Q: The target is the flagellar protein FliJ: MSTTQSLQVLLDRETDERDGLLAALQQAQMRAQAARAQTEQLIAYRDDYHRRWSGQFRTQATMDILRCYQDFSQRLEEAIAQQTRVATHAETQVQRAREALTAQEIRVASVRKLIERRIAEQQRAAERRDQKQTDEAAQRAAWRPTPA
The starting minibinder is: MSKAEKKIAKQHIKFFINQIAILLETNNPILLKLALEQLEKLLKKVGNYKKVIKKIKKILKEYDETGDFEKFKEKIETLFDDELEEILKELEE

This is the structural model for those sequences.
């Protein structure tokens, strides 16, 4: 296998890895968007729930019903805190996936440049061989004597 | 339970039944689960809903075990059609 063929095999591998990292980034972005949307929905729900019920329960509720309101409010706050951590983690995973993709794109570009350089070297070597043959043919023609 | 206390409890139950109907149209598993859990607690406080409470507990247990949100929604939709609509109509009167 030639050195250029070996580099092409490497380029194919590095390109396949780049494509996998792009898919991973897209998946991470989808997860982060979904987590952020759920967090926003929980916060809006909490705010709406408190607006509807806080005053009413302070003035008309027994201890048992007030406890139900307070208990639900606490569970909602716990869900918001947990979902905020999930969303933050998901955003961190997006950043990590982007960094991995960028690093791999640099590797692909580096291999591509090596192939380009190898091809250029092969072309220059072929051109030198062709010029040498032309020069030698011209020298042989110049030395032929004229028949008398 | 006092007359005022029963009125507030019934209003709270109606709120969560209506919220479950809305949440079935959304893609928020956390809120749907929280709302169903709260409905169960409120129904226990009022009493006379043992059959519905048993169904709710089963739906929640299955969701906790499987994590299957689409089946969770389907079971809640069936619960709503079979039981919760009737409760809502009773409390509207």
């Amino acid at each position: 296998m030639s050195t250029t063929q070996s580099l092409q095999v490497l380029l194919d591998r590095e390109t396949d890895e780049r494509d996998g990292l792009l898919a991973a980034l897209q998946q991470a972005q989808m997860r982060a968007q979904a987590a952020r949307a759920q967090t926003e929905q929980l916060i809006a729900y909490r705010d709406d729930y408190h607006r509807r019920w806080s005053g009413q329960f302070r003035t008309q509720a027994t201890m048992d019903i007030l406890r139900c309101y307070q208990d639900f409010s606490q569970r909602l706050e716990e869900a918001i805190a947990q979902q905020t951590r999930v969303a933050t983690h998901a955003e961190t995973q997006v950043q990590r996936a982007r960094e991995a993709l960028t690093a791999q794109e640099i590797r692909v570009a580096s291999v591509r440049k090596l192939i380009e350089r190898r091809i250029a070297e092969q072309q220059r070597a072929a051109e030198r061989r062709d010029q040498k043959q032309t020069d030698e043919a011209a020298q042989r023609a110049a030395w032929r004597p004229t028949p008398a | 339970m006092s007359k005022a206390e029963k009125k507030i409890a019934k209003q709270h139950i109606k709120f969560f039944i209506n919220q479950i109907a809305i949440l079935l149209e959304t893609n928020n598993p956390i809120l749907l689960k929280l709302a169903l859990e709260q409905l169960e607690k409120l129904l226990k406080k009022v009493g006379n809903y043992k059959k519905v409470i048993k169904k709710i507990k089963k739906i929640l247990k299955e969701y906790d075990e499987t994590g299957d949100f689409e089946k969770f929604k389907e079971k809640i939709e069936t619960l709503f059609d079979d039981e919760l609509e009737e409760i809502l109509k009773e409390l509207e009167e």

A: All structures here are computed, and so is every verdict on whether binding rises, falls or holds.

Q: How does E5D+L31A+K41H in the binder alter the predicted interaction?

A: It leaves it essentially unaltered, so the parent sequence stays. Asp5 still hydrogen-bonds to target Thr62. Ala31 gives up most of leucine's packing, and His41 trades a salt bridge with target Asp71 for contact with Cys68. Neither original side chain seems indispensable.

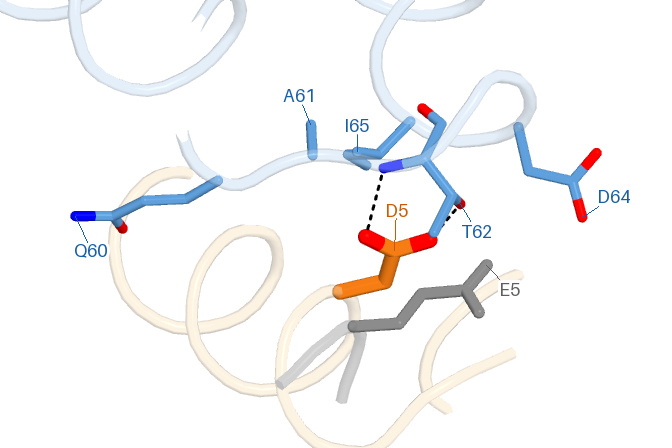
E5D near target Thr62, Asp64 and Ile65, with the old side chain gray, the new one orange and target residues blue. Throughout, dashed lines are the polar contacts of just the one model drawn; the discussion ignores those that don't recur across predictions.

Q: After I8L+F15V+F16W+L31A, does predicted binding go down?

A: Yes, it goes down. Leu8 leaves target Phe57 and Gln60, Val15 keeps Trp53 but loses Tyr49 and Arg52, and Trp16 exchanges Tyr49 for Cys68. Thinner coverage of the target's aromatic rings may be the cost.

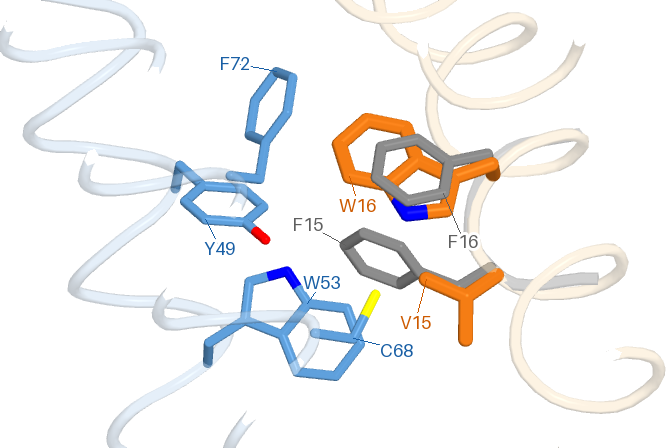
F16W and F15V by target Tyr49, Trp53 and Phe72, with the old binder laid onto the new pose.

Q: True or false: relative to the parent sequence, H12F+Q19A+N28F+Q38Y would favor binding.

A: False; it is predicted to disfavor binding. The mutations remove hydrogen bonds to target Tyr49, Tyr45, Gln41 and Arg75. The binder shifts, and its new packing and Tyr38's bond to target Asp71 apparently fail to compensate.

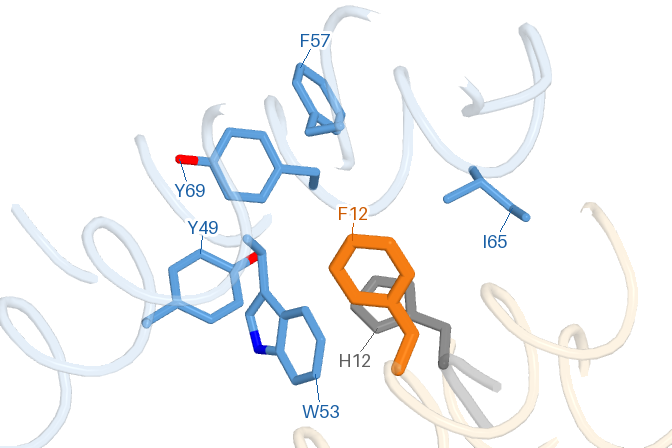
H12F among target Tyr49, Trp53, Ile65 and Tyr69.

Q: Is E5S+H12L+I22Y modelled as a stronger binder, a weaker one, or no change?

A: Stronger, and it becomes the parent sequence. On the binder's first helix, Tyr22 packs against target Tyr45 and Arg52 and hydrogen-bonds to Asp48, where isoleucine made no lasting contact. Leu12 gives up histidine's bond to target Tyr49 but fits a hydrophobic patch of Trp53, Phe57 and Cys68. Ser5 removes a negative charge beside target Asp64. Any of these could contribute.

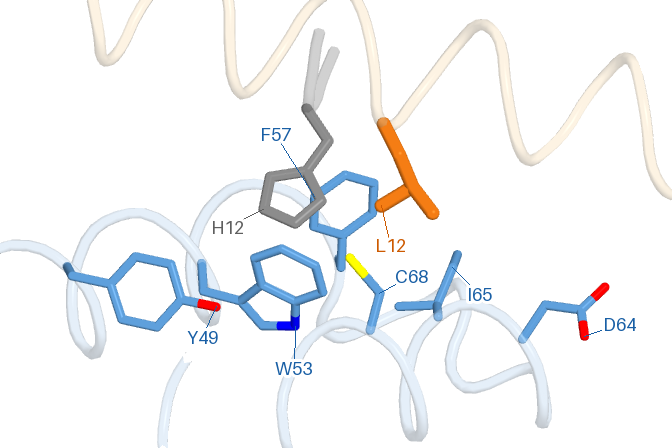
H12L among target Tyr49, Trp53, Phe57 and Cys68.

Q: L12F+F16M+Q38E+K55A would impair recognition of the target. True?

A: Not true; predicted recognition stays steady. Phe12 keeps target Trp53 and Phe57 and adds Ile65 and Tyr69. That may offset Met16 letting go of target Trp53 and Phe72, and Glu38 losing the hydrogen bond to Arg75. The parent sequence is retained.

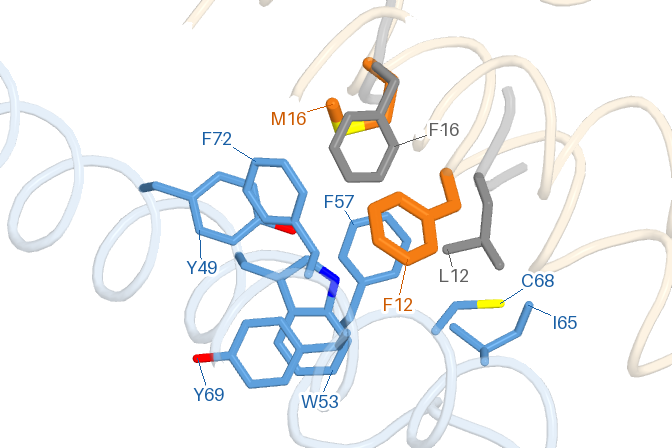
L12F and F16M near target Trp53, Phe57, Tyr69 and Phe72.

Q: What does F16N+Q19P+N28A do to the modelled interaction?

A: It stays about the same. Asn16 loses the packing on target Trp53 and Phe72, while Pro19 and Ala28 drop hydrogen bonds to Tyr45 and Gln41. Proline also tends to strain helices, so the contacts do not readily explain this tolerance.

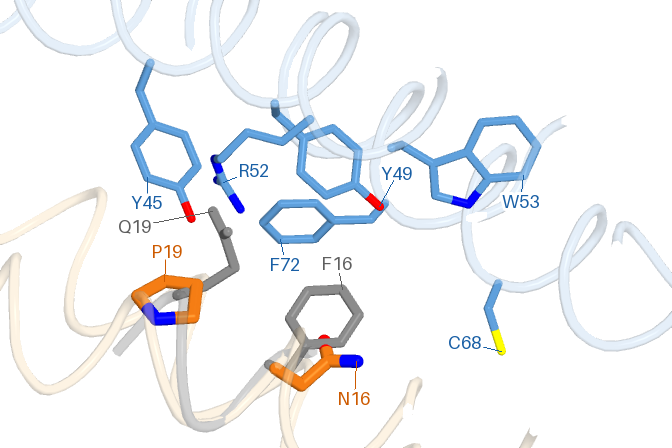
Q19P and F16N near target Tyr45, Trp53 and Phe72.

Q: Does S5E+Q19E+D82E lower predicted binding?

A: No, it stays level, and nothing is carried forward. Glu19 keeps the hydrogen bond to target Tyr45 and adds a salt bridge with Arg52, but Glu5 puts a negative charge back beside Asp64. The effects may cancel. Binder position 82 lies outside the interface.

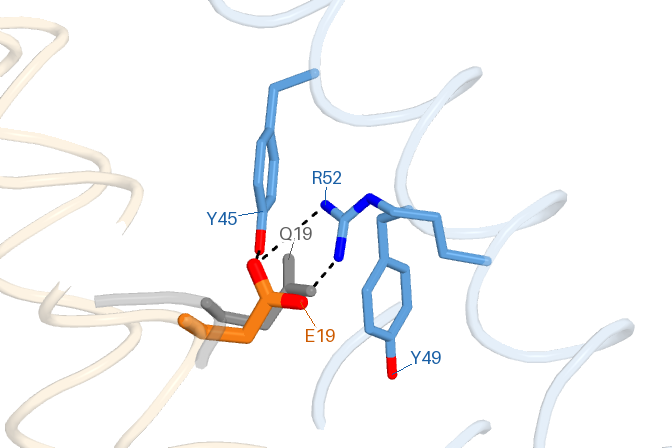
Q19E beside target Tyr45 and Arg52.

Q: True or false: I8F+F15I+L34D+E37Q would favor binding.

A: False; predicted binding falls sharply, and no reliable pose emerges. In the parent sequence, Leu34 on the second helix rests against target Phe72, Arg75 and Leu76, and Glu37 pairs with Arg75. Aspartate probably suits that largely hydrophobic site poorly, but the first-helix mutations could be equally responsible.

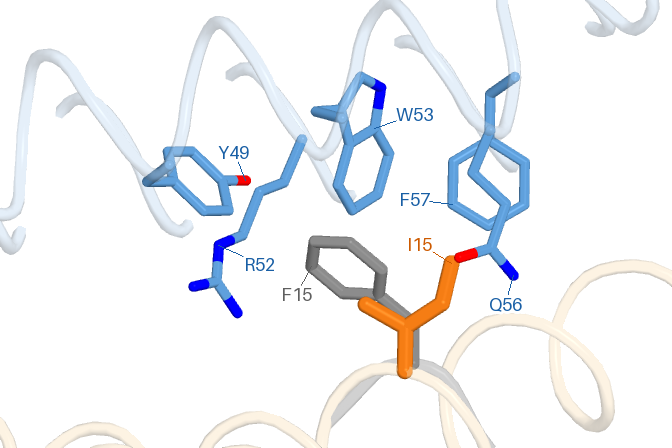
F15I laid onto the earlier pose, near target Tyr49, Arg52, Trp53 and Phe57.

Q: Where does I8Y+F15I+N27Q+N28F fall in the predictions: stronger, weaker or unchanged?

A: Much weaker, again without a dependable pose. Like the previous candidate, it puts a ring where Ile8 meets target Thr62 and Ile65, and replaces Phe15 with isoleucine. Crowding at 8 or lost aromatic packing at 15 is plausible, though the loop mutations cannot be excluded.

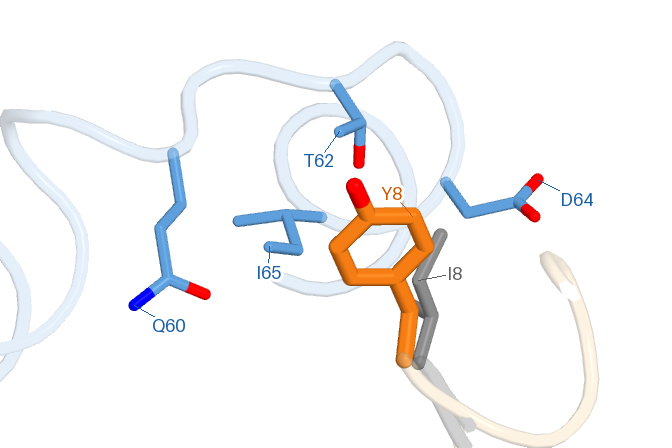
I8Y laid onto the earlier pose, near target Thr62, Asp64 and Ile65.

Q: Is it true that F15L+F16M+Q19E+E40A would impair recognition?

A: True, predicted recognition is impaired. Phe15 spans target Tyr49, Arg52, Trp53 and Phe57, whereas Leu15 reaches only Trp53. Met16 makes no stable contact, and binder Tyr22 loses its packing. Glu19's salt bridge with target Arg52 apparently cannot make up for these combined losses.

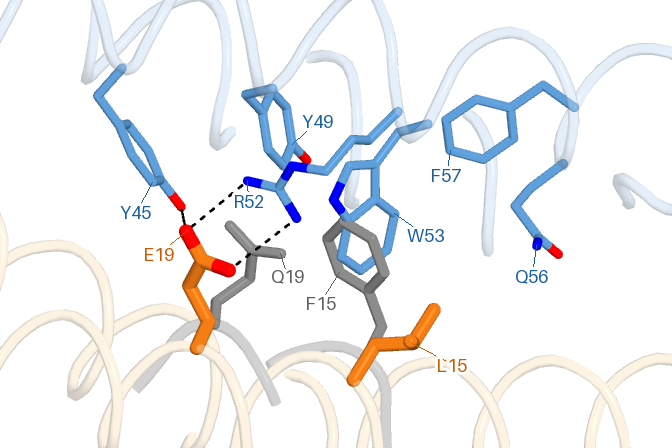
F15L and Q19E near target Tyr45, Tyr49, Arg52 and Trp53.

Q: How does S5Y+L12F+N28E change the computed interaction?

A: There is no real change. Tyr5 gains packing on target Asp64 and Cys68, Phe12 swaps Phe57 for Tyr69, and Glu28 touches Gln41 without the former hydrogen bond. Gains and losses seem to balance, and the parent sequence stands.

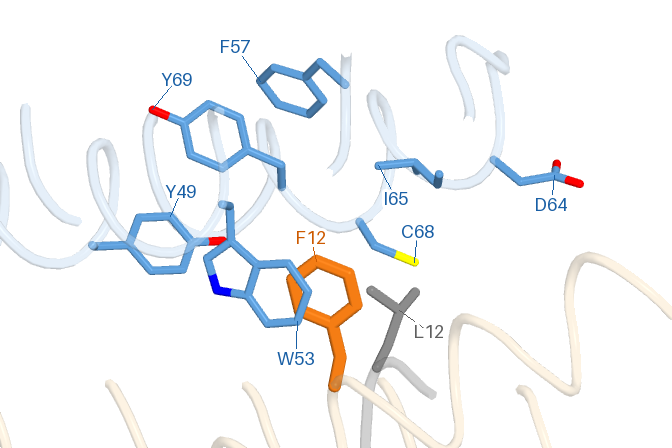
L12F among target Trp53, Phe57, Cys68 and Tyr69.

Q: With Q19E+P29A+L42E+G47P, is binding expected to drop?

A: No, it is expected to rise, making this the parent sequence. Glu19 bonds to target Tyr45 and pairs with Arg52, while the other mutated residues hardly meet the target. That salt bridge also appears in candidates that do not improve, so it cannot take sole credit. Pro47 might stiffen a binder loop.

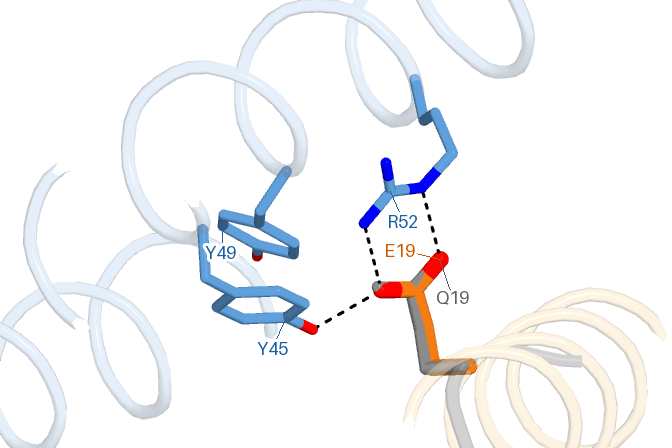
Q19E with target Tyr45, Tyr49 and Arg52.

Q: True or false: S5K+F15L+K50E+L91D would favor binding over this parent sequence.

A: False; predicted binding is about the same. Leu15 again touches only target Trp53, Lys5 merely grazes Asp64, and the other mutations lie off the interface. Leucine at 15 can thus be tolerated, perhaps because binder Phe16 remains here.

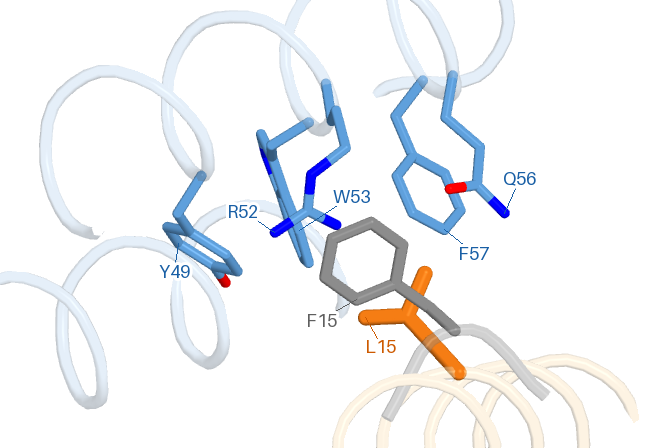
F15L near target Tyr49, Arg52, Trp53 and Phe57.

Q: Classify Q11F+F15L+L34W+K41R as predicted stronger, weaker or unchanged.

A: Far weaker. Phe11 loses the hydrogen bond to target Gln60, the bulky Trp34 meets Asp71 instead of Leu76, and Arg41 fails to keep lysine's salt bridge with Asp71. The binder shifts, possibly to accommodate the larger rings, and its first helix loses contacts with target Ile65 and Phe57.

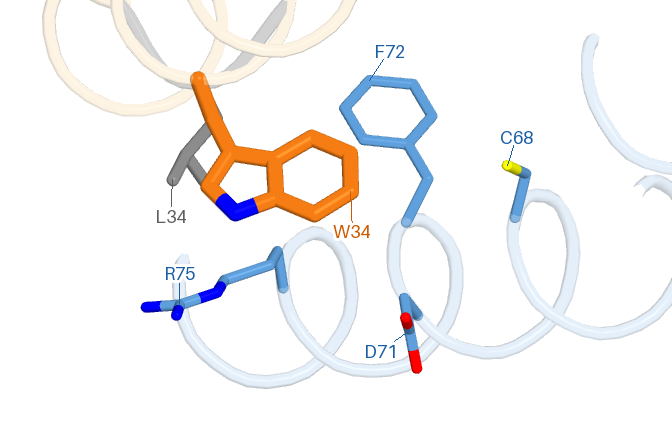
L34W by target Asp71, Phe72 and Arg75, with the old binder laid onto the new pose.

Q: L31Y+E37Q+E42W would impair recognition. Is that so?

A: Yes, according to the prediction. Tyr31 extends its packing to target Leu76 and Ala79, and Trp42 settles against Cys68. But neutral Gln37 gives up the salt bridge with target Arg75, and binder Asn28 loses its hydrogen bonds to target Gln38 and Gln41. These polar losses may outweigh the added packing.

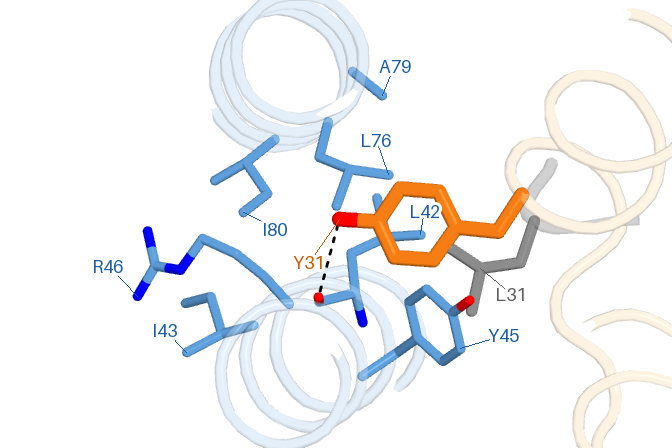
L31Y among target Leu42, Tyr45, Leu76 and Ala79.

Q: What effect does L12K+A35S+K41D+E42A have on the predicted interaction?

A: It is greatly diminished. Lys12 brings a charge to the hydrophobic patch and loses target Trp53 and Phe57. Asp41 replaces the partner of target Asp71 with a like charge and makes no lasting contact. Since histidine is tolerated at 41 in another candidate, the lost salt bridge alone seems an unlikely explanation.

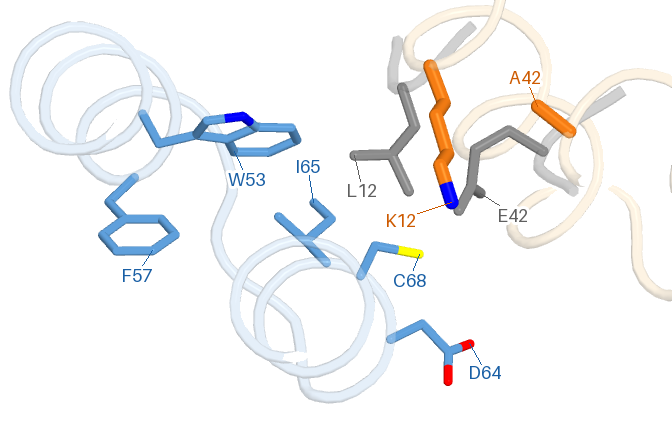
L12K and E42A near target Trp53, Phe57 and Cys68.

Q: Which design comes out best?

A: The one carrying E5S+H12L+I22Y and Q19E+P29A+L42E+G47P, which has a confidently modelled interface and is predicted to bind better than the start: MSKASKKIAKQLIKFFINEIAYLLETNNAILLKLALEQLEKELKKVPNYKKVIKKIKKILKEYDETGDFEKFKEKIETLFDDELEEILKELEE

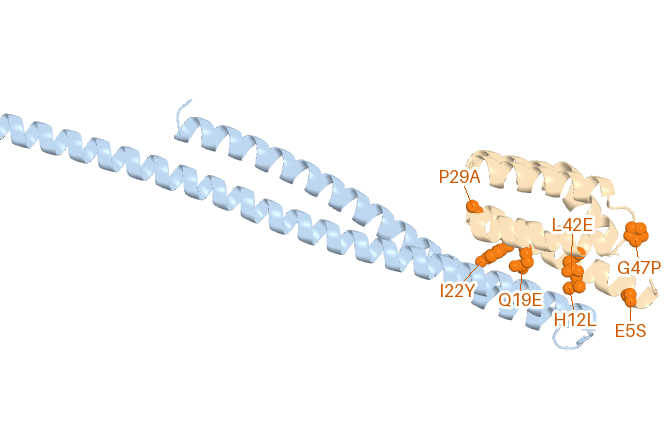
The final complex, with the target pale blue, the binder pale orange and side chains differing from the start as orange spheres.

Q: What does this target want from a binder?

A: The predictions favor a hydrophobic core with polar partners around it. On the binder's first helix, that means Ile8 against target Ile65, Leu12 (or phenylalanine) against Trp53 and Phe57, and preferably a ring at 15 or 16, ideally both. Glu19 and Tyr22 complement target Tyr45, Asp48 and Arg52. On the second helix, they favor Leu34 against target Phe72 and Leu76, Glu37 opposite Arg75, and Lys41 opposite Asp71. Binder position 5 accepts varied side chains.

The predictions argue against rings at binder position 8, lysine at 12, valine or isoleucine at 15, aspartate or tryptophan at 34, and aspartate at 41. Each appears only alongside other mutations, so these cautions are inferences.